Q: The target is the SUKH-3 immunity protein from Actinokineospora globicatena.

Target sequence: MRESYVWAPQTFEVLRAVGWTSDRAVDTARWEAEIGAGGFTIGDPTFEPTRRFLAEFGDLEVDDHGPGIPKGCIWFTIAPLAIWRRAASAVRTAERLGVNQVYPIGHVQGHAILVMSDEGEVYVDWGPGHANLGSEREAIARLIQGDPVSVFNPRPS

Starting minibinder: NIEEENLELFFSILFKKLDGKNIPVNILSKFYAKVIEILRRKGLLNMKDKKEAEEKYRKIAKKYFKLLMDYMNGKFKSLEELFKELEKVV

This is the structural model for those sequences.
């Protein structure tokens, strides 16, 4: 499932600086406990994309400024925040996105939530507005590089 | 709680205008955060009358949307200049 992804050189340097490695696989047990405590079902295949993502990127934080930081980079943290997103709230978000389930995986600028769907897509959730960042490494690259994304307001129906 | 409801109302109006636009994630997220900070500091999130809030928010959101699009079209040299204009609206 995880494909070979070619990082832009500046993006790669940012990732190395915050502790990413190509074989990174950190223990996810604490985050699974936090997510489970929030009422999410984590023993289901729908969680596997989230587990894989957290094993690779969990605990990483990227600032939006500093040496080597791309102009378009945004401050984000990959850390599930069970307090920020409860399973009941996630049902509404999943409905808006047209997916079965979403899981909290982090935040952007301290205000918008990063979620991962059961299909492995990462979204920025500003509440009434969303943007699909793509899967796993693609999403991380977009956050660091500041690529334009299509904003959408998912309407009922 | 009232603040959350009013933020949801405001951003529902604003994101309806943004639907289908291509915007860098960093720009939109910094704009989003700044708008929250301005509205909170100016006391605009405590309105209990939702009809009154909606009318005010439609006027503000219209101007904020235009300013953001002006930024995307190169009319400002920096986000800081955009943020100064957002401040003037309220």
């Amino acid at each position: 499932m995880r494909e070979s992804y070619v990082w832009a050189p500046q993006t790669f340097e940012v990732l190395r600086a915050v502790g990413w490695t190509s074989d990174r696989a950190v223990d996810t047990a604490r985050w699974e406990a936090e997510i489970g405590a929030g009422g999410f079902t984590i023993g289901d295949p729908t969680f596997e994309p989230t587990r894989r993502f957290l094993a690779e990127f969990g605990d990483l934080e990227v600032d939006d400024h500093g040496p080597g930081i791309p102009k378009g980079c945004i401050w984000f943290t990959i850390a599930p925040l069970a307090i920020w997103r409860r399973a009941a709230s996630a049902v509404r978000t999943a409905e808006r996105l047209g997916v079965n389930q979403v899981y909290p995986i982090g935040h952007v600028q301290g205000h918008a939530i990063l979620v991962m769907s059961d299909e492995g897509e990462v979204y920025v959730d500003w509440g009434p507005g969303h943007a699909n960042l793509g899967s796993e490494r693609e999403a991380i690259a977009r956050l660091i590089q500041g690529d334009p994304v299509s904003v959408f307001n998912p309407r009922p129906s | 709680n009232i603040e959350e409801e009013n933020l949801e109302l405001f951003f529902s109006i604003l994101f309806k205008k943004l639907d289908g636009k291509n915007i860098p994630v960093n720009i939109l997220s910094k704009f989003y955060a700044k708008v929250i900070e301005i509205l909170r500091r100016k006391g605009l999130l405590n309105m209990k009358d939702k009809k009154e809030a909606e009318e005010k928010y439609r006027k503000i959101a219209k101007k904020y949307f235009k300013l953001l699009m002006d930024y995307m079209n190169g009319k400002f040299k920096s986000l800081e200049e955009l943020f100064k204009e957002l401040e003037k609206v309220v």

A: All structures and binding changes here are computed rather than measured, and reflect how a structure prediction model rates each variant's interface.

Q: What does the binder mutation Y32->W do?

A: Predicted affinity falls. In helix 2, the tyrosine lies against target H111 and W126 and hydrogen-bonds to the W126 backbone. Tryptophan keeps W126 and reaches target P128, but gives up H111 and the hydrogen bond, perhaps because the larger ring fits less well.

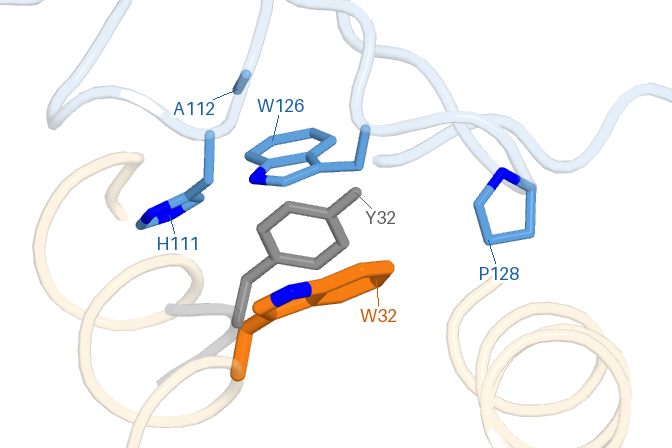
Y32->W near target H111, W126 and P128, with the old side chain gray, the new one orange and target residues blue. These views use one predicted model apiece and draw its polar contacts as dashes; the text counts only contacts that most of the models share.

Q: What about F15->Y/S29->F?

A: This candidate is a far poorer predicted binder. In the parent, F15 in helix 1 rests against target W126, P128, G129 and V151, while S29 in helix 2 hydrogen-bonds to W126. No reliable binding arrangement emerges, and neither mutation can be singled out.

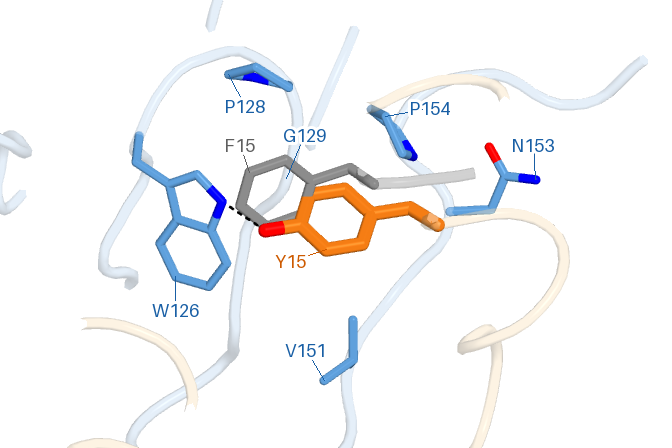
F15->Y near target W126, P128, G129 and V151.

Q: And D19->K?

A: It is predicted to bind more weakly. The binder's loop aspartate hydrogen-bonds to the backbone of target N153 and forms a salt bridge with R155. Lysine loses both, and its positive charge probably suits that arginine poorly.

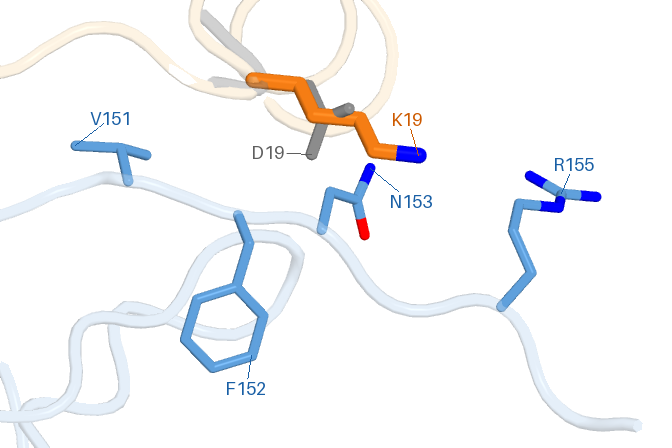
D19->K near target N153 and R155.

Q: How does F15->L/L18->I fare?

A: Predicted affinity falls sharply. Helix 1 loses the aromatic ring beside target W126, whereas L18 only grazes target V151 to begin with. That makes F15 the likelier cause, but the mutations come together and yield no trustworthy complex to inspect.

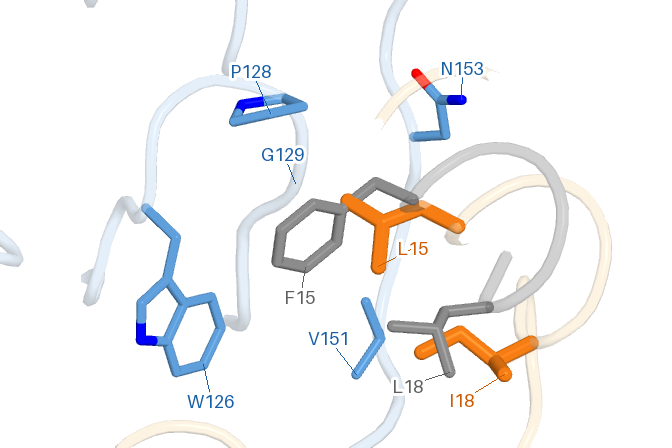
F15->L/L18->I near target W126, P128 and V151.

Q: What happens with L28->A?

A: It is computed to be strongly unfavorable. This helix 2 leucine spans target W126 and V151, while alanine reaches only W126. Binder E8, S12 and D19 lose contacts too. The leucine's bulk seems needed to fill this hydrophobic patch.

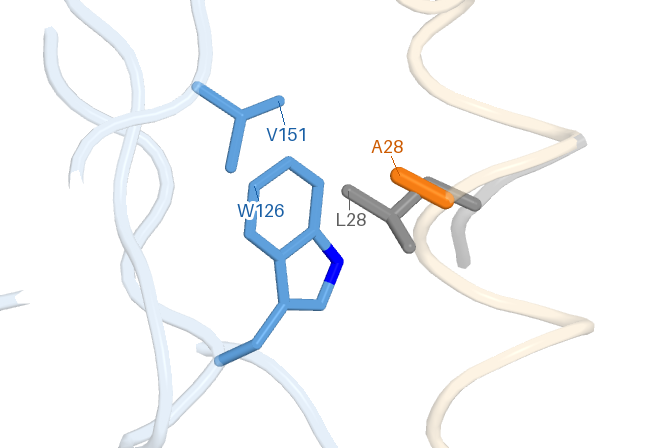
L28->A near target W126 and V151.

Q: And F15->Q/V25->S?

A: The candidate is predicted to bind far more weakly. Polar side chains replace the F15 ring and the helix 2 valine that touches target V149. Lost hydrophobic contact is a plausible reason, though the binder cannot be placed with confidence.

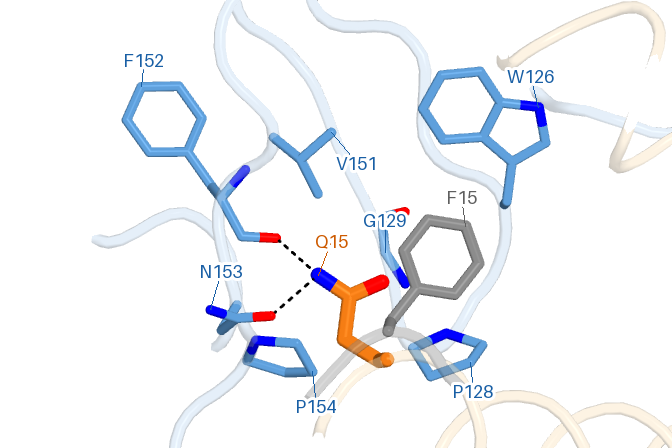
F15->Q near target W126, P128 and V151.

Q: What comes of E8->V/Y32->A?

A: Predicted affinity falls steeply. Valine in helix 1 cannot keep the salt bridge from E8 to target R96. Alanine loses the tyrosine's hold on target W126, and binder A33 and I36 also lose touch with target H111. Either mutation could contribute.

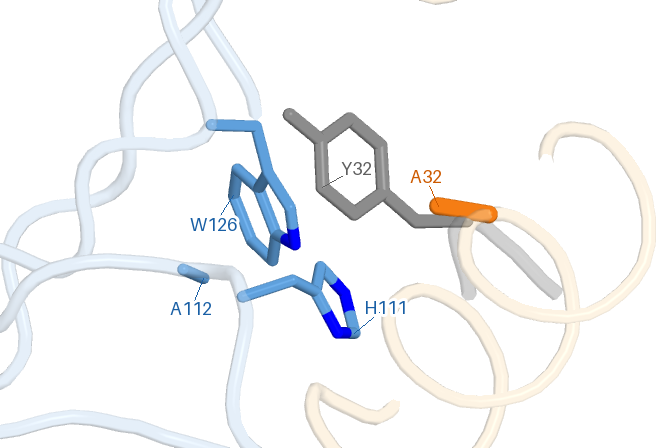
Y32->A near target H111, A112 and W126.

Q: How about K21->R/Y32->N?

A: Predicted affinity is about unchanged, so the parent stays. Position 21, in the binder's strand, bonds to target V151 through its backbone, which arginine preserves. Asparagine merely brushes target W126, and the contacts do not explain why losing the ring is tolerated here.

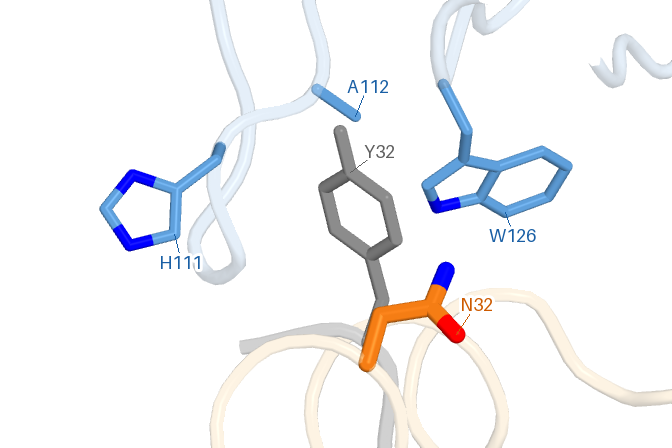
Y32->N near target H111, A112 and W126.

Q: What does N22->Y do?

A: It is computed to be roughly neutral and is not kept. The strand asparagine skims target V149 and S150, while tyrosine settles against both and P148. The added contact brings no evident benefit.

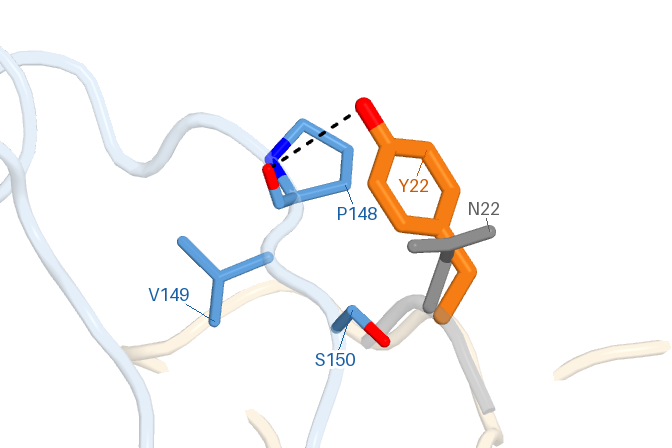
N22->Y near target P148, V149 and S150.

Q: And K16->E?

A: Predicted affinity rises, and this candidate becomes the parent. In helix 1, either side chain lightly touches target N153, but glutamate also approaches R155. Binder V25 gains contact with target G146. A negative charge near the arginine may help, although no salt bridge appears.

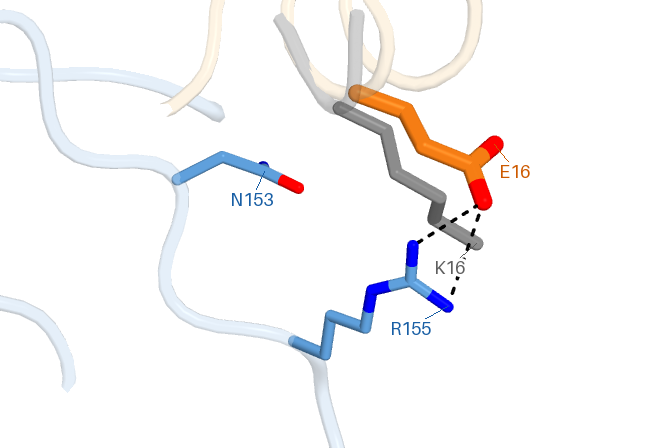
K16->E near target N153 and R155.

Q: What about N22->I on that parent?

A: It is a better predicted binder and is carried forward. Isoleucine only grazes target P148, V149 and S150, so contacts explain little. Its beta-branched side chain may favor the strand's shape.

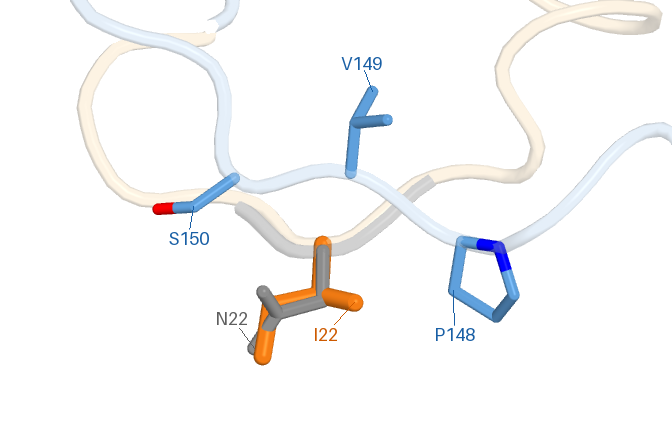
N22->I near target P148, V149 and S150.

Q: How does S29->T fare?

A: The mutation is computed to be unfavorable. Serine's hydrogen bond to target W126 gives way to glancing contacts with I74, V108, Q109 and W126. Binder N26 also loses its hydrogen bond to the target G72 backbone. The extra methyl group may be hard to accommodate.

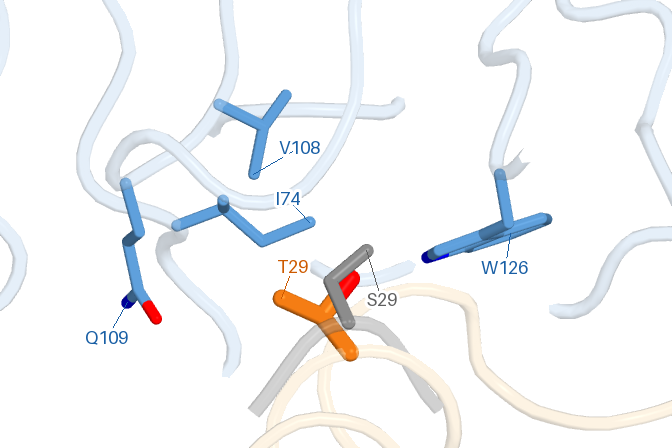
S29->T near target I74, V108, Q109 and W126.

Q: And E8->Y/Y32->H?

A: This candidate is predicted to bind more tightly and becomes the parent. Y8 lies against target G127 and P128, giving up the salt bridge to R96. H32 retains the tyrosine's contacts with target H111, A112 and W126, including the backbone hydrogen bond. The smaller ring may fit better, but neither mutation can take the credit alone.

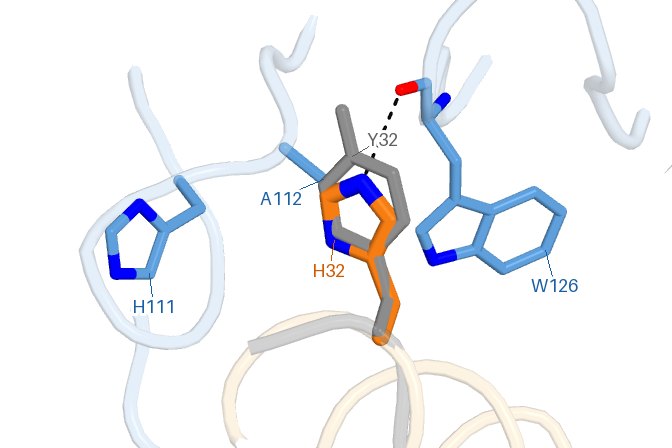
Y32->H near target H111, A112 and W126.

Q: What happens with Y8->G?

A: Predicted affinity holds about level, and the parent keeps Y8. Glycine makes no lasting target contact, so the ring's contacts with target G127 and P128 look dispensable. The preceding gain may therefore come from H32 or from removing E8.

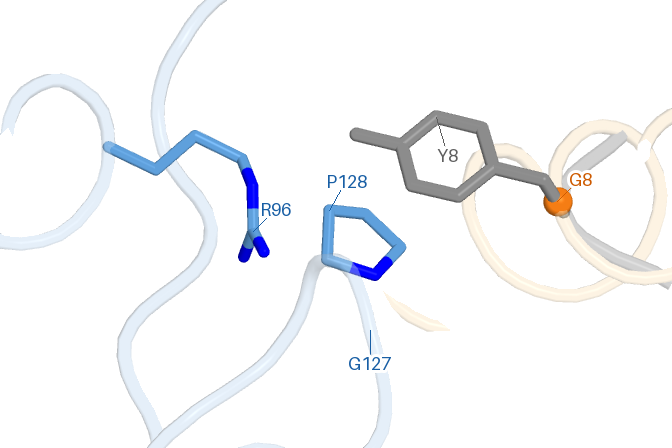
Y8->G near target R96, G127 and P128.

Q: What about I36->K?

A: It is a poorer predicted binder. Both side chains reach from helix 2 to target H111, and binder L28 even regains target V151, so the contacts give no clear cause. An uncharged, hydrophobic residue may suit this spot better.

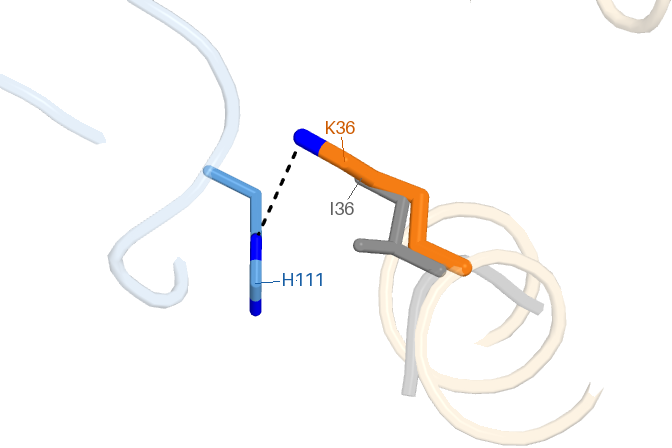
I36->K near target H111.

Q: And S12->P/P24->S?

A: Predicted affinity falls. Position 12 still touches target P128, and S24 in the strand adds a hydrogen bond to the target G146 backbone, but binder Y8 loses P128 and N26 loses G146. Proline may strain helix 1, or removing P24 may loosen the approach to helix 2.

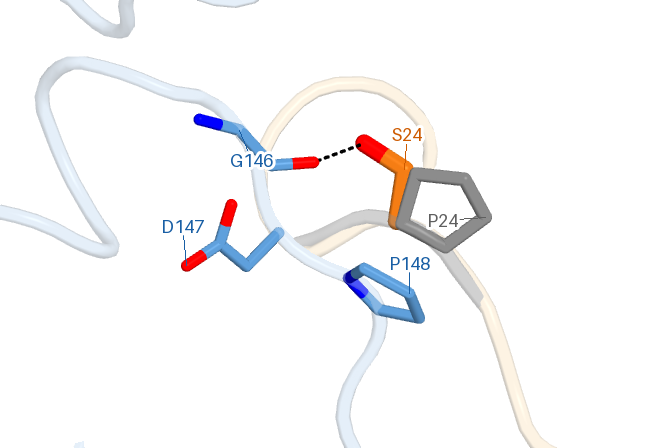
P24->S near target G146, D147 and P148.

Q: How does F15->Y/H32->V fare?

A: It is predicted to bind much more weakly. Y15 touches target P128 but loses W126, while V32 loses target A112 and the hydrogen bond to the W126 backbone. Disturbing both interactions with that tryptophan may account for the drop.

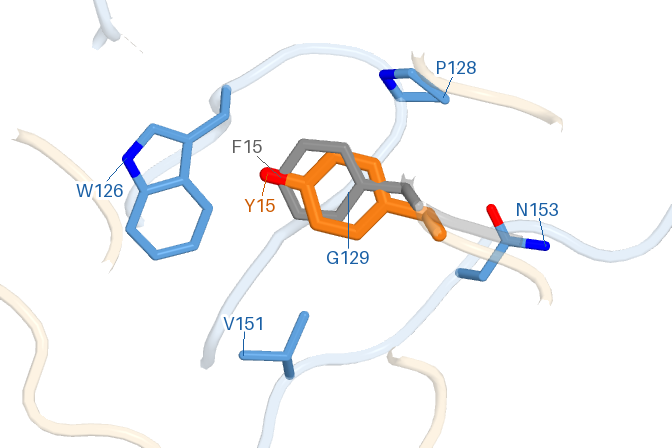
F15->Y near target W126, P128, G129 and V151.

Q: Which design is best overall?

A: The one carrying E8->Y/K16->E/N22->I/Y32->H. It is a far better predicted binder than the start, with a confidently modelled interface.

Final sequence: NIEEENLYLFFSILFEKLDGKIIPVNILSKFHAKVIEILRRKGLLNMKDKKEAEEKYRKIAKKYFKLLMDYMNGKFKSLEELFKELEKVV

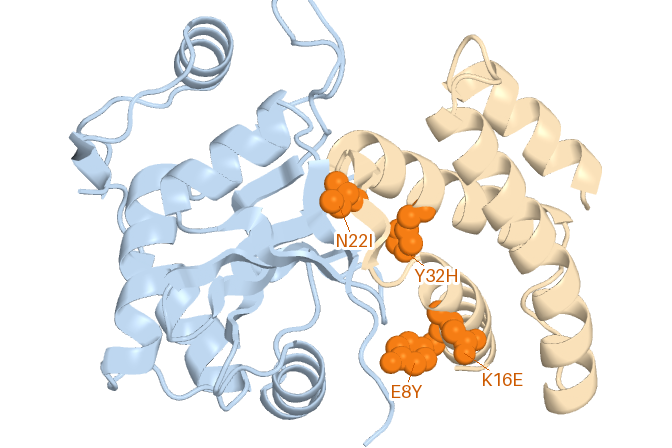
The final complex, with the target pale blue, the binder pale orange and side chains that differ from the start as orange spheres.

Q: What does this target want from a binder?

A: The predictions favor hydrophobic cover around target W126 and V151, supplied by binder F15 and L28. The case for leucine is direct, whereas F15 changes only alongside other mutations, always with a large predicted loss. Next to this patch, the backbones of binder G20, K21, I23 and V25 pair with target V151, V149 and D147, and isoleucine is favored at binder position 22.

On helix 2, they favor a small hydrogen-bonding serine at 29 and hydrophobic isoleucine at 36. Histidine or tyrosine at 32 can bond to the target W126 backbone, though asparagine is tolerated in one pairing. Near target R155, they favor acidic residues at binder positions 16 and 19.

They argue against lysine at binder 16, 19 or 36, tryptophan at 32, enlarging S29, shrinking L28 and probably replacing F15. Extra contact alone, as with tyrosine at 8 or 22, does not ensure higher predicted affinity.